Designing a nanobody against a Haloarculaceae Hsp20 protein

A lone tyrosine stands among the many acidic side chains at this site on the target, an Hsp20/alpha crystallin family protein from Haloarculaceae. The site lies mostly on strands, where valines add some nonpolar surface.

Target sequence: MTTHHPQHEVELYREDDTYVVVAELPEAEREAIDVDWTEGHLNIAAEVNTDDRRRVVTRRLSFPKEIDPDGITATYEDDVLEVTLPIIGEGRPQALRIDVE

Starting nanobody sequence: QVQLVESGGGSVQAGGSLRLSCAASGNKKSRRLMGWFRQAPGKEREGVAALFSLGGSTYYADSVKGRFTVSLDNAKNTVYLQMNSLKPEDTALYYCAAARYPLGRDLSDPDNYKYWGQGTQVTVSA

The predicted pose of the binder on its target:
């Protein structure tokens, strides 16, 4: 029986009035996963162990709608980190905007 | 937990259409990935279609692309499989299945789904 652990990305979704960030962090230690909200950005840092390699995963995310920082929640289960970010409304984006030409 | 109840199976002539329904209950976070599988006598269970409710992305087996459509009615907590241009080869017991996330997993592999319905029979006559 062969076990496969594919390479993973962080995915951003919107569900109603929330953003949902989903990251697969295989064999991470929950206590070694750092999630914080700083200067309008969600920061994720974790050490994961895959194929006997220690890897560092870091992501810094901004969102087009205004987020309620007091309502942000994070859970880690089954090698998956889920961060839920409530949208306050149609407020200004807190990210630096780059025009697409 | 999650309960899944399929309906809409039956008999139809080749070229016909059927719409399967999967009524879902229980924790929505545990069933964001919903899949349809089928098993014909003497064959292994195979993935048919799947839908991930965050963002609405879909998967279809090559054998059903262009003929089958998976969709979600959030108000009714029901996932549908619209099956058009049915062939005798589509005859099988069809199952609804659920999991939390797709994240790089083979959506056609039944081992990646945690919750299962009891199945509904589809029979397509020549």
């Amino acid at each position: 029986m062969t076990t496969h652990h594919p390479q993973h990305e962080v995915e951003l979704y919107r569900e109603d009035d929330t953003y949902v960030v989903v990251a697969e962090l295989p064999e991470a230690e929950r206590e070694a996963i750092d999630v914080d909200w700083t200067e309008g950005h969600l920061n994720i840092a974790a050490e994961v162990n895959t194929d006997d390699r220690r890897r560092v995963v870091t992501r810094r995310l901004s969102f087009p709608k205004e987020i309620d920082p007091d309502g942000i929640t994070a859970t880690y289960e089954d090698d998956v980190l889920e961060v839920t970010l409530p949208i306050i409304g149609e407020g200004r984006p807190q990210a630096l905007r780059i025009d697409v030409e | 937990q999650v309960q899944l109840v399929e309906s809409g199976g039956g008999s139809v002539q080749a070229g016909g259409s059927l719409r399967l329904s999967c009524a879902a209950s229980g924790n929505k976070k545990s069933r964001r990935l919903m899949g349809w599988f089928r098993q014909a006598p003497g064959k292994e269970r195979e993935g048919v279609a799947a839908l991930f409710s965050l963002g609405g992305s879909t998967y279809y087996a090559d054998s059903v692309k262009g003929r089958f459509t998976v969709s979600l009615d959030n108000a009714k907590n029901t996932v549908y499989l619209q099956m058009n241009s049915l062939k005798p080869e589509d005859t099988a017991l069809y199952y609804c299945a659920a999991a939390r996330y797709p994240l790089g997993r083979d959506l056609s592999d039944p081992d990646n789904y945690k919750y299962w319905g009891q199945g509904t029979q589809v029979t397509v006559s020549a």

Every structure and outcome here is a computed prediction, not a measurement. Numbering runs sequentially along each chain rather than following an antibody scheme.

At the start, the binder's CDR1 residues Lys29 and Arg32 form salt bridges to target glutamates, while Phe52 and Leu54 in CDR2 rest against that tyrosine, target Tyr13. CDR3 contributes Arg100, Tyr101 and Leu103. Each trial mutates the parent, meaning the best design so far, and is compared with it.

Problem: Is there any binding benefit from L103R?

Solution: No benefit and no harm are predicted. Binder Leu103 lies against target Val22, Glu24 and Val80, whereas arginine only grazes target Glu24, Asp78 and Asp79. The pose shifts, and binder Arg100 loses its hydrogen bond to the backbone of target Glu77. The added charge forms no salt bridge despite its acidic neighbours. The parent stays.

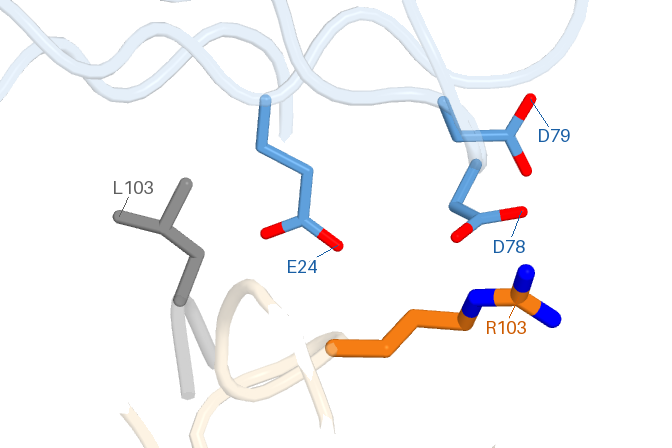
L103R is shown near target Glu24, Asp78 and Asp79, with the old binder laid onto the new pose, the old side chain gray, the new one orange and target residues blue. Throughout, dashed lines are the polar contacts of just the one model drawn; the text counts only contacts that most of the models share.

Problem: Does the variant with K28N, L54V and L103G outperform the parent at binding?

Solution: No, it is predicted to underperform and is dropped. In the parent, binder Lys28 brushes target Glu15, Leu54 covers target Tyr13, Glu15 and Val20, and Leu103 covers target Val22, Glu24 and Val80. The variant cannot be placed reliably. Trimming both leucines plausibly removes useful nonpolar contact, but no single mutation can be blamed.

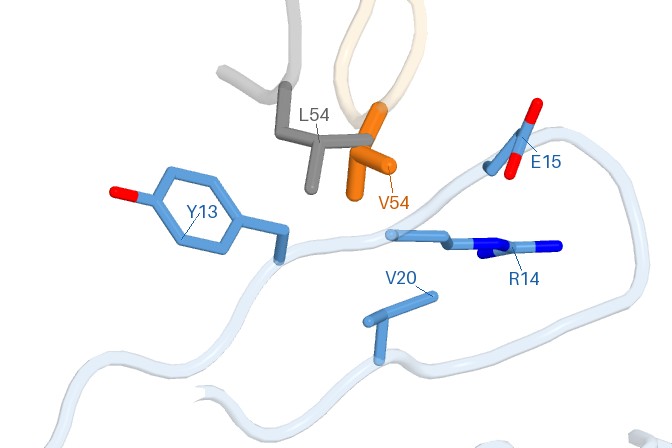
L54V is shown with target Tyr13, Glu15 and Val20.

Problem: Is G104R a good idea or a bad idea for binding?

Solution: A good idea: predicted affinity rises. Gly104 in CDR3 hardly reaches target Pro6, while arginine makes a backbone hydrogen bond with target Glu24. The binder repositions, gaining a salt bridge from Arg105 to target Glu11 but losing the Lys29 bridge to target Glu82 and the Leu103 contact with target Val80. Extra positive charge may suit this acidic surface, and replacing glycine may steady the loop. G104R is carried forward.

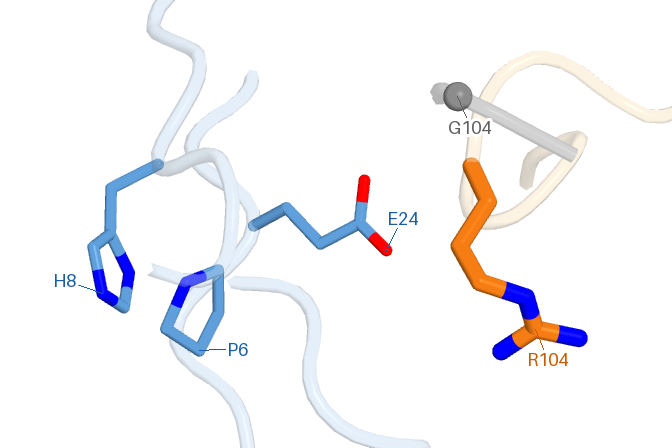
G104R is shown with target Pro6, His8 and Glu24.

Problem: Will the target be bound less tightly after L103F?

Solution: Yes, less tightly in the model. Binder Leu103 now rests only on target Glu24, and phenylalanine adds target Val80. However, binder Arg104 loses its backbone hydrogen bond with target Glu24, and binder Lys114 its salt bridge to target Glu77. In this loop, fitting the ring seems to cost more than it returns. The parent stays.

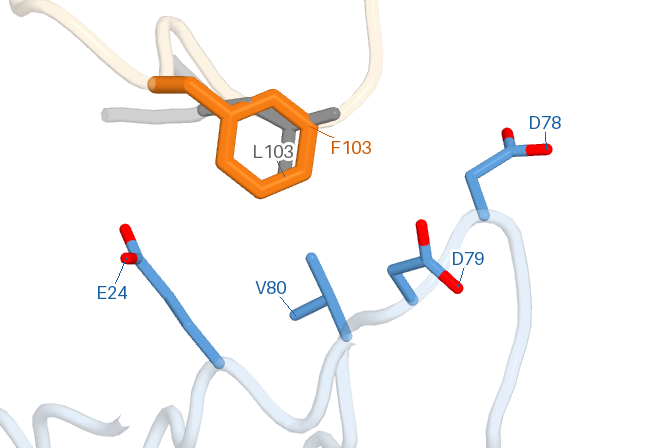
L103F is shown with target Glu24 and Val80.

Problem: What do F52V, Y101H and L103F together do to binding?

Solution: They enhance predicted binding. Binder Phe52 lies on target Tyr13, but valine finds no lasting partner. Binder Tyr101 contacts target Val22 and Val80, whereas histidine hydrogen-bonds to target Glu11 and touches Tyr13 and Val22. Binder position 103 expands from target Glu24 alone to Glu9, Glu11, Val22, Ala23, Glu24 and Val80.

In the shifted pose, binder Lys28 pairs with target Glu15, and Lys29 reaches target Thr73 and Glu82, while losses include the bridge from binder Arg100 to target Glu82. Since L103F alone is unfavorable, the smaller residues at 52 and 101 may let its ring settle differently. All three mutations enter the parent.

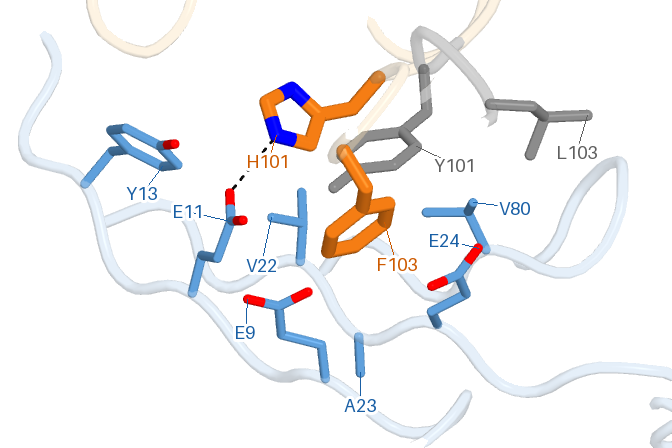
L103F and Y101H are shown with target Glu11, Tyr13, Val22, Glu24 and Val80, the old binder laid onto the new pose.

Problem: I need a binder at least as good as the parent. Does the variant with K29R, V52F and H101Y clear that bar?

Solution: No, its predicted binding falls far short. Binder Arg29 keeps lysine's contact with target Glu82 but loses Thr73 and Thr75. Binder Phe52 regains target Tyr13, and Tyr101 trades histidine's hydrogen bond to target Glu11 for one to Glu82. The pose moves, costing binder Ser30 and Arg100 their hydrogen bonds. This fits the idea that Phe103 needs smaller companions, though K29R may also contribute. None is kept.

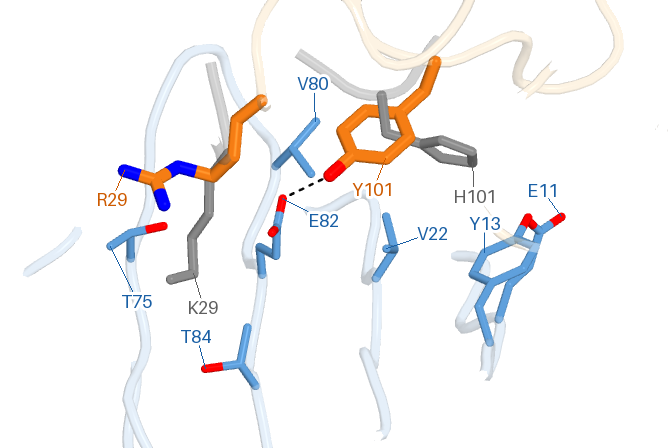
H101Y and K29R are shown with target Glu11, Tyr13, Val22, Thr75 and Glu82.

Problem: Is there any binding benefit from S30P, R32W and K114R?

Solution: None. The set is a large predicted liability and is discarded. In the parent, binder Ser30 hydrogen-bonds to target Glu77, Arg32 bridges target Glu15 and Glu82, and Lys114 in CDR3 bridges target Glu77 and Asp78. No trustworthy pose emerges for the variant. Proline removes a hydroxyl and tryptophan a charge, so either could matter.

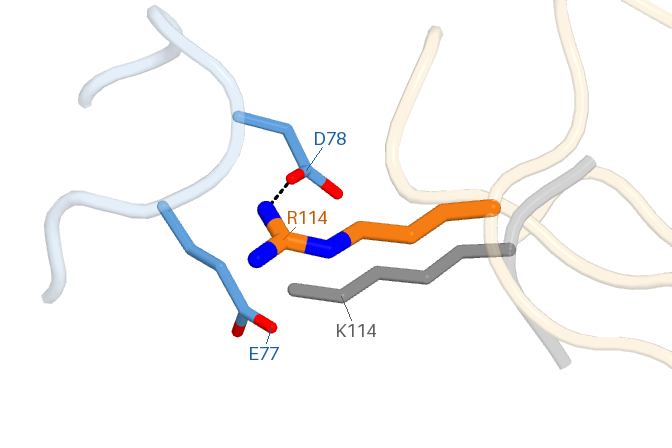
K114R is shown with target Glu77 and Asp78.

Problem: Does the R32M variant outperform the parent at binding?

Solution: No, it is predicted to underperform by a wide margin. Methionine is long and flexible but uncharged, so it cannot replace the salt bridges from binder Arg32 to target Glu15 and Glu82, and the model finds no dependable placement. This single mutation suggests that the charge anchors CDR1. Arg32 stays.

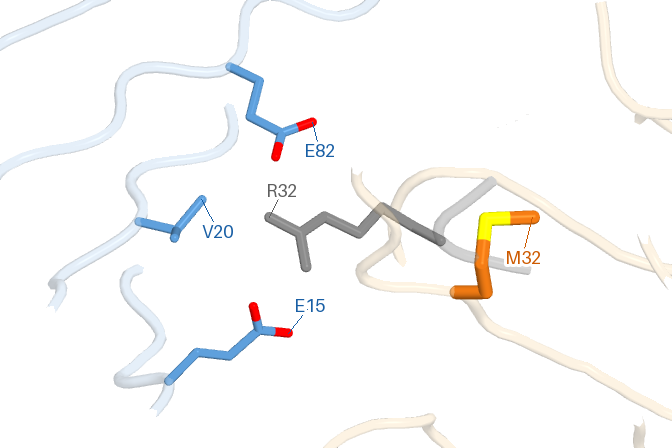
R32M is shown with target Glu15, Val20 and Glu82.

Problem: Is Y115N a good idea or a bad idea for binding?

Solution: Neither, really. Predicted binding holds steady. Tyr115 in CDR3 hydrogen-bonds to target Glu77, while the shorter asparagine makes no persistent contact. Binder Ser30 and Lys114 also release that glutamate, but Arg100 gains hydrogen bonds to its backbone and to target Thr75, which may compensate. The parent is unchanged.

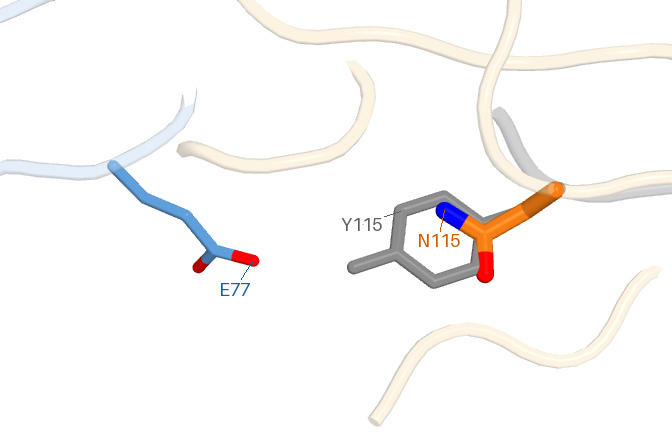
Y115N is shown with target Glu77.

Problem: Will the target be bound less tightly after F103W?

Solution: Yes, far less tightly by prediction. Tryptophan keeps most of binder Phe103's partners, exchanging target Val80 for Val10. That small difference does not explain so large a drop, though the bulkier ring may fit the surface less well. Phe103 stays.

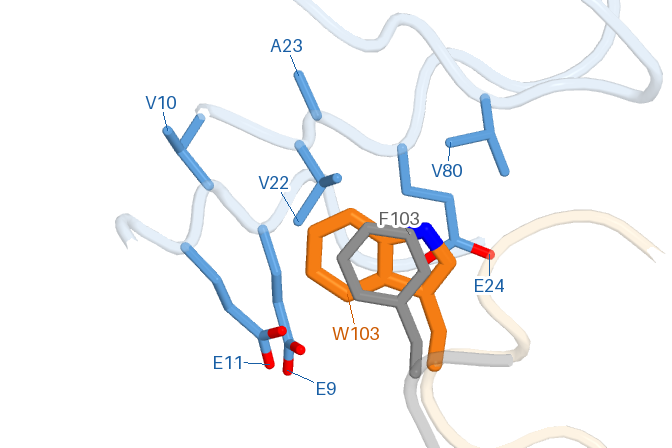
F103W is shown with target Val10, Val22, Glu24 and Val80.

Problem: What does R32K do to binding?

Solution: It leaves modelled binding about unchanged. Lysine keeps the salt bridge to target Glu82 but loses the one to Glu15. Nearby contacts reshuffle: binder Lys29 gains a bridge to target Glu82, for example, as Lys28 loses its bridge to target Glu15. Set beside R32M, this suggests that positive charge matters more here than arginine's shape. The parent keeps Arg32.

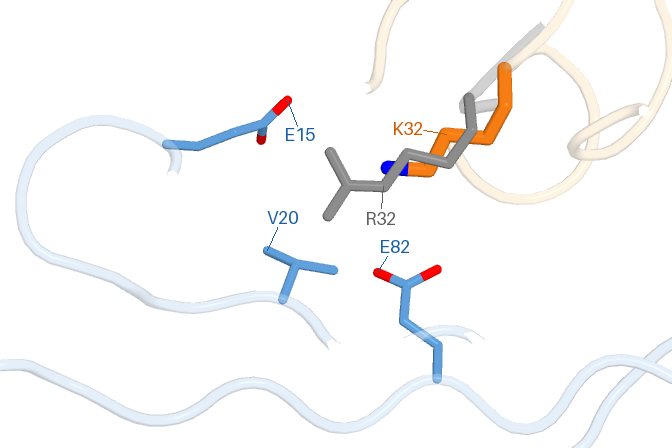
R32K is shown with target Glu15, Val20 and Glu82.

Problem: I need a binder that at least matches the parent. Does the R100V variant qualify?

Solution: Yes, and it is predicted to surpass it. Binder Arg100 touches target Asp78 and Val80 and hydrogen-bonds to the Asp78 backbone. Valine gives up that bond and sits against target Glu77 and Val80. Binder Asn27 gains a hydrogen bond to target Thr75, and Lys29 settles onto target Thr73 and Ala74. A compact side chain may let CDR1 lie closer, outweighing the lost charge. R100V is carried forward.

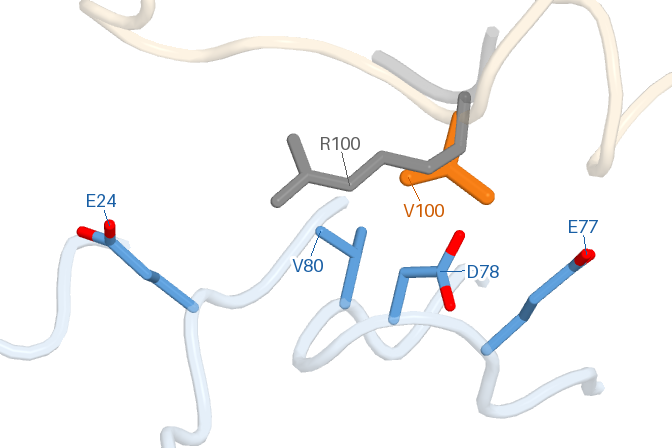
R100V is shown with target Glu77, Asp78 and Val80.

Problem: Is there any binding benefit from R104Q, K114Y and Y115D?

Solution: None. Together they are a predicted liability. Binder Arg104's salt bridge to target Glu9 becomes a hydrogen bond. Binder Lys114's bridges to target Glu77 and Asp78 give way to tyrosine leaning on Asp78, and binder Asp115 loses tyrosine's hold on target Glu77. Each mutation makes the binder more negative, which probably suits this acidic site poorly. The parent stays.

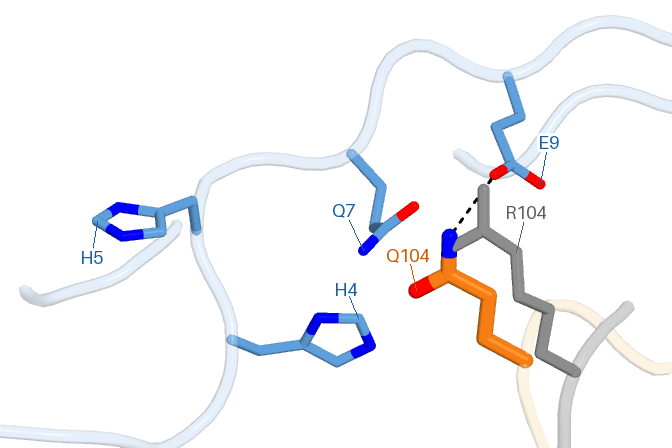
R104Q is shown with target His4, His5, Gln7 and Glu9.

Problem: Does the G55N variant outperform the parent at binding?

Solution: No, they are expected to perform alike. Gly55 in CDR2 only skims target Tyr13, and asparagine makes fuller contact with it. The added contact apparently contributes little, and the mutation is not kept.

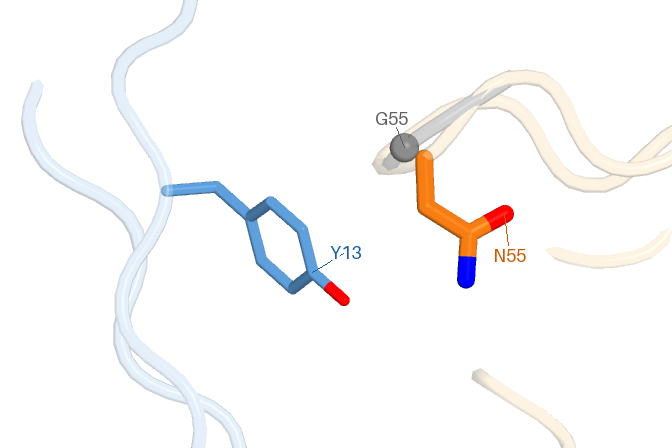
G55N is shown with target Tyr13.

Problem: Is V100E a good idea or a bad idea for binding?

Solution: A bad idea: computed binding drops sharply. Like binder Val100, glutamate touches target Val80, but it puts a negative charge beside target Glu77 and Asp78. The CDR1 contacts gained with valine disappear. Repulsion is the likely cause, and a new salt bridge from binder Arg104 to target Glu24 does not make up the loss. Val100 stays.

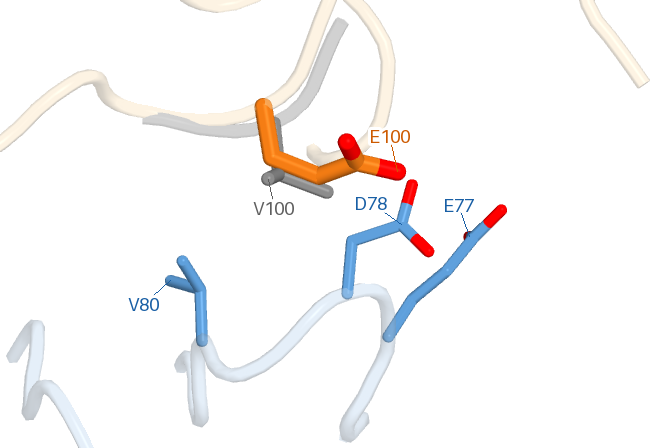
V100E is shown with target Glu77, Asp78 and Val80.

Problem: Will the target be bound less tightly after L54F, F103V and R104F?

Solution: Yes, predicted binding is far weaker. In the parent, binder Leu54 fits against target Tyr13 and Val20, Phe103 spans the patch around target Val22, and Arg104 pairs with target Glu9. The variant has no reliable pose, so crowding at 54, lost coverage at 103 and lost charge at 104 all remain possible causes. The parent stands.

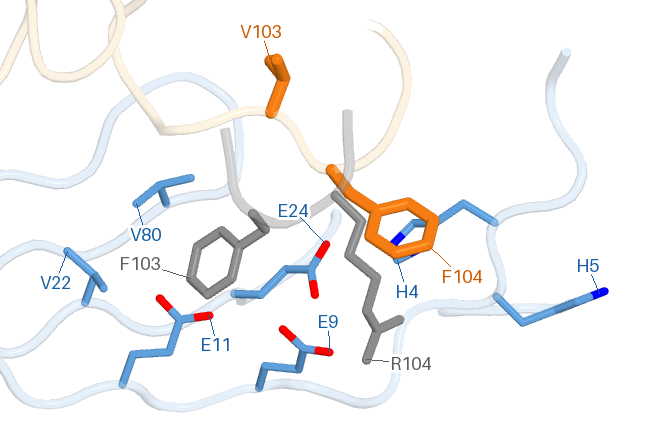
F103V and R104F are shown with target Glu9, Glu11, Val22, Glu24 and Val80, the variant laid onto the earlier design's pose.

The best design overall carries F52V, R100V, Y101H, L103F and G104R. It is predicted to bind far better than the start, with a confidently modelled interface.

Final sequence: QVQLVESGGGSVQAGGSLRLSCAASGNKKSRRLMGWFRQAPGKEREGVAALVSLGGSTYYADSVKGRFTVSLDNAKNTVYLQMNSLKPEDTALYYCAAAVHPFRRDLSDPDNYKYWGQGTQVTVSA

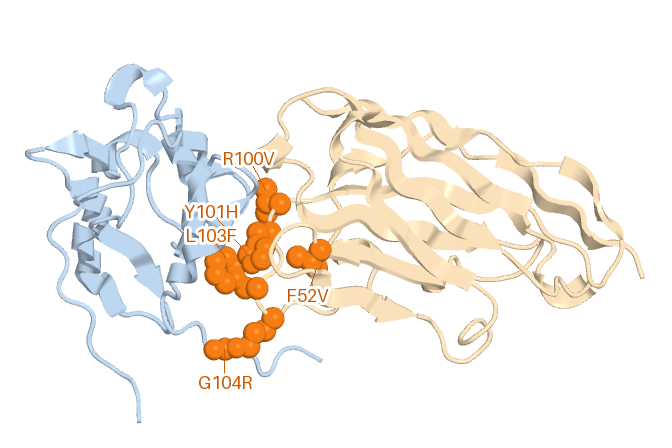
The whole final complex is shown with the target pale blue, the binder pale orange and the side chains that differ from the start as orange spheres.

The predictions favor a binder that surrounds a well-fitted CDR3 with positive charge. The clearest case is binder position 32, where arginine or lysine pairs with target Glu82. Binder Lys28, Arg104 and Lys114 add salt bridges, Lys29 bonds to target threonines, and Leu54 covers target Tyr13 and Val20, although most of these are tested only in combination.

In CDR3, the predictions favor compact valine at 100 and phenylalanine at 103, the latter when accompanied by histidine at 101 and valine at CDR2 position 52. Binder positions 55 and 115 tolerate asparagine. The changes to avoid are removing the charge at 32, enlarging 103 to tryptophan, and placing an acidic side chain beside target Glu77 and Asp78.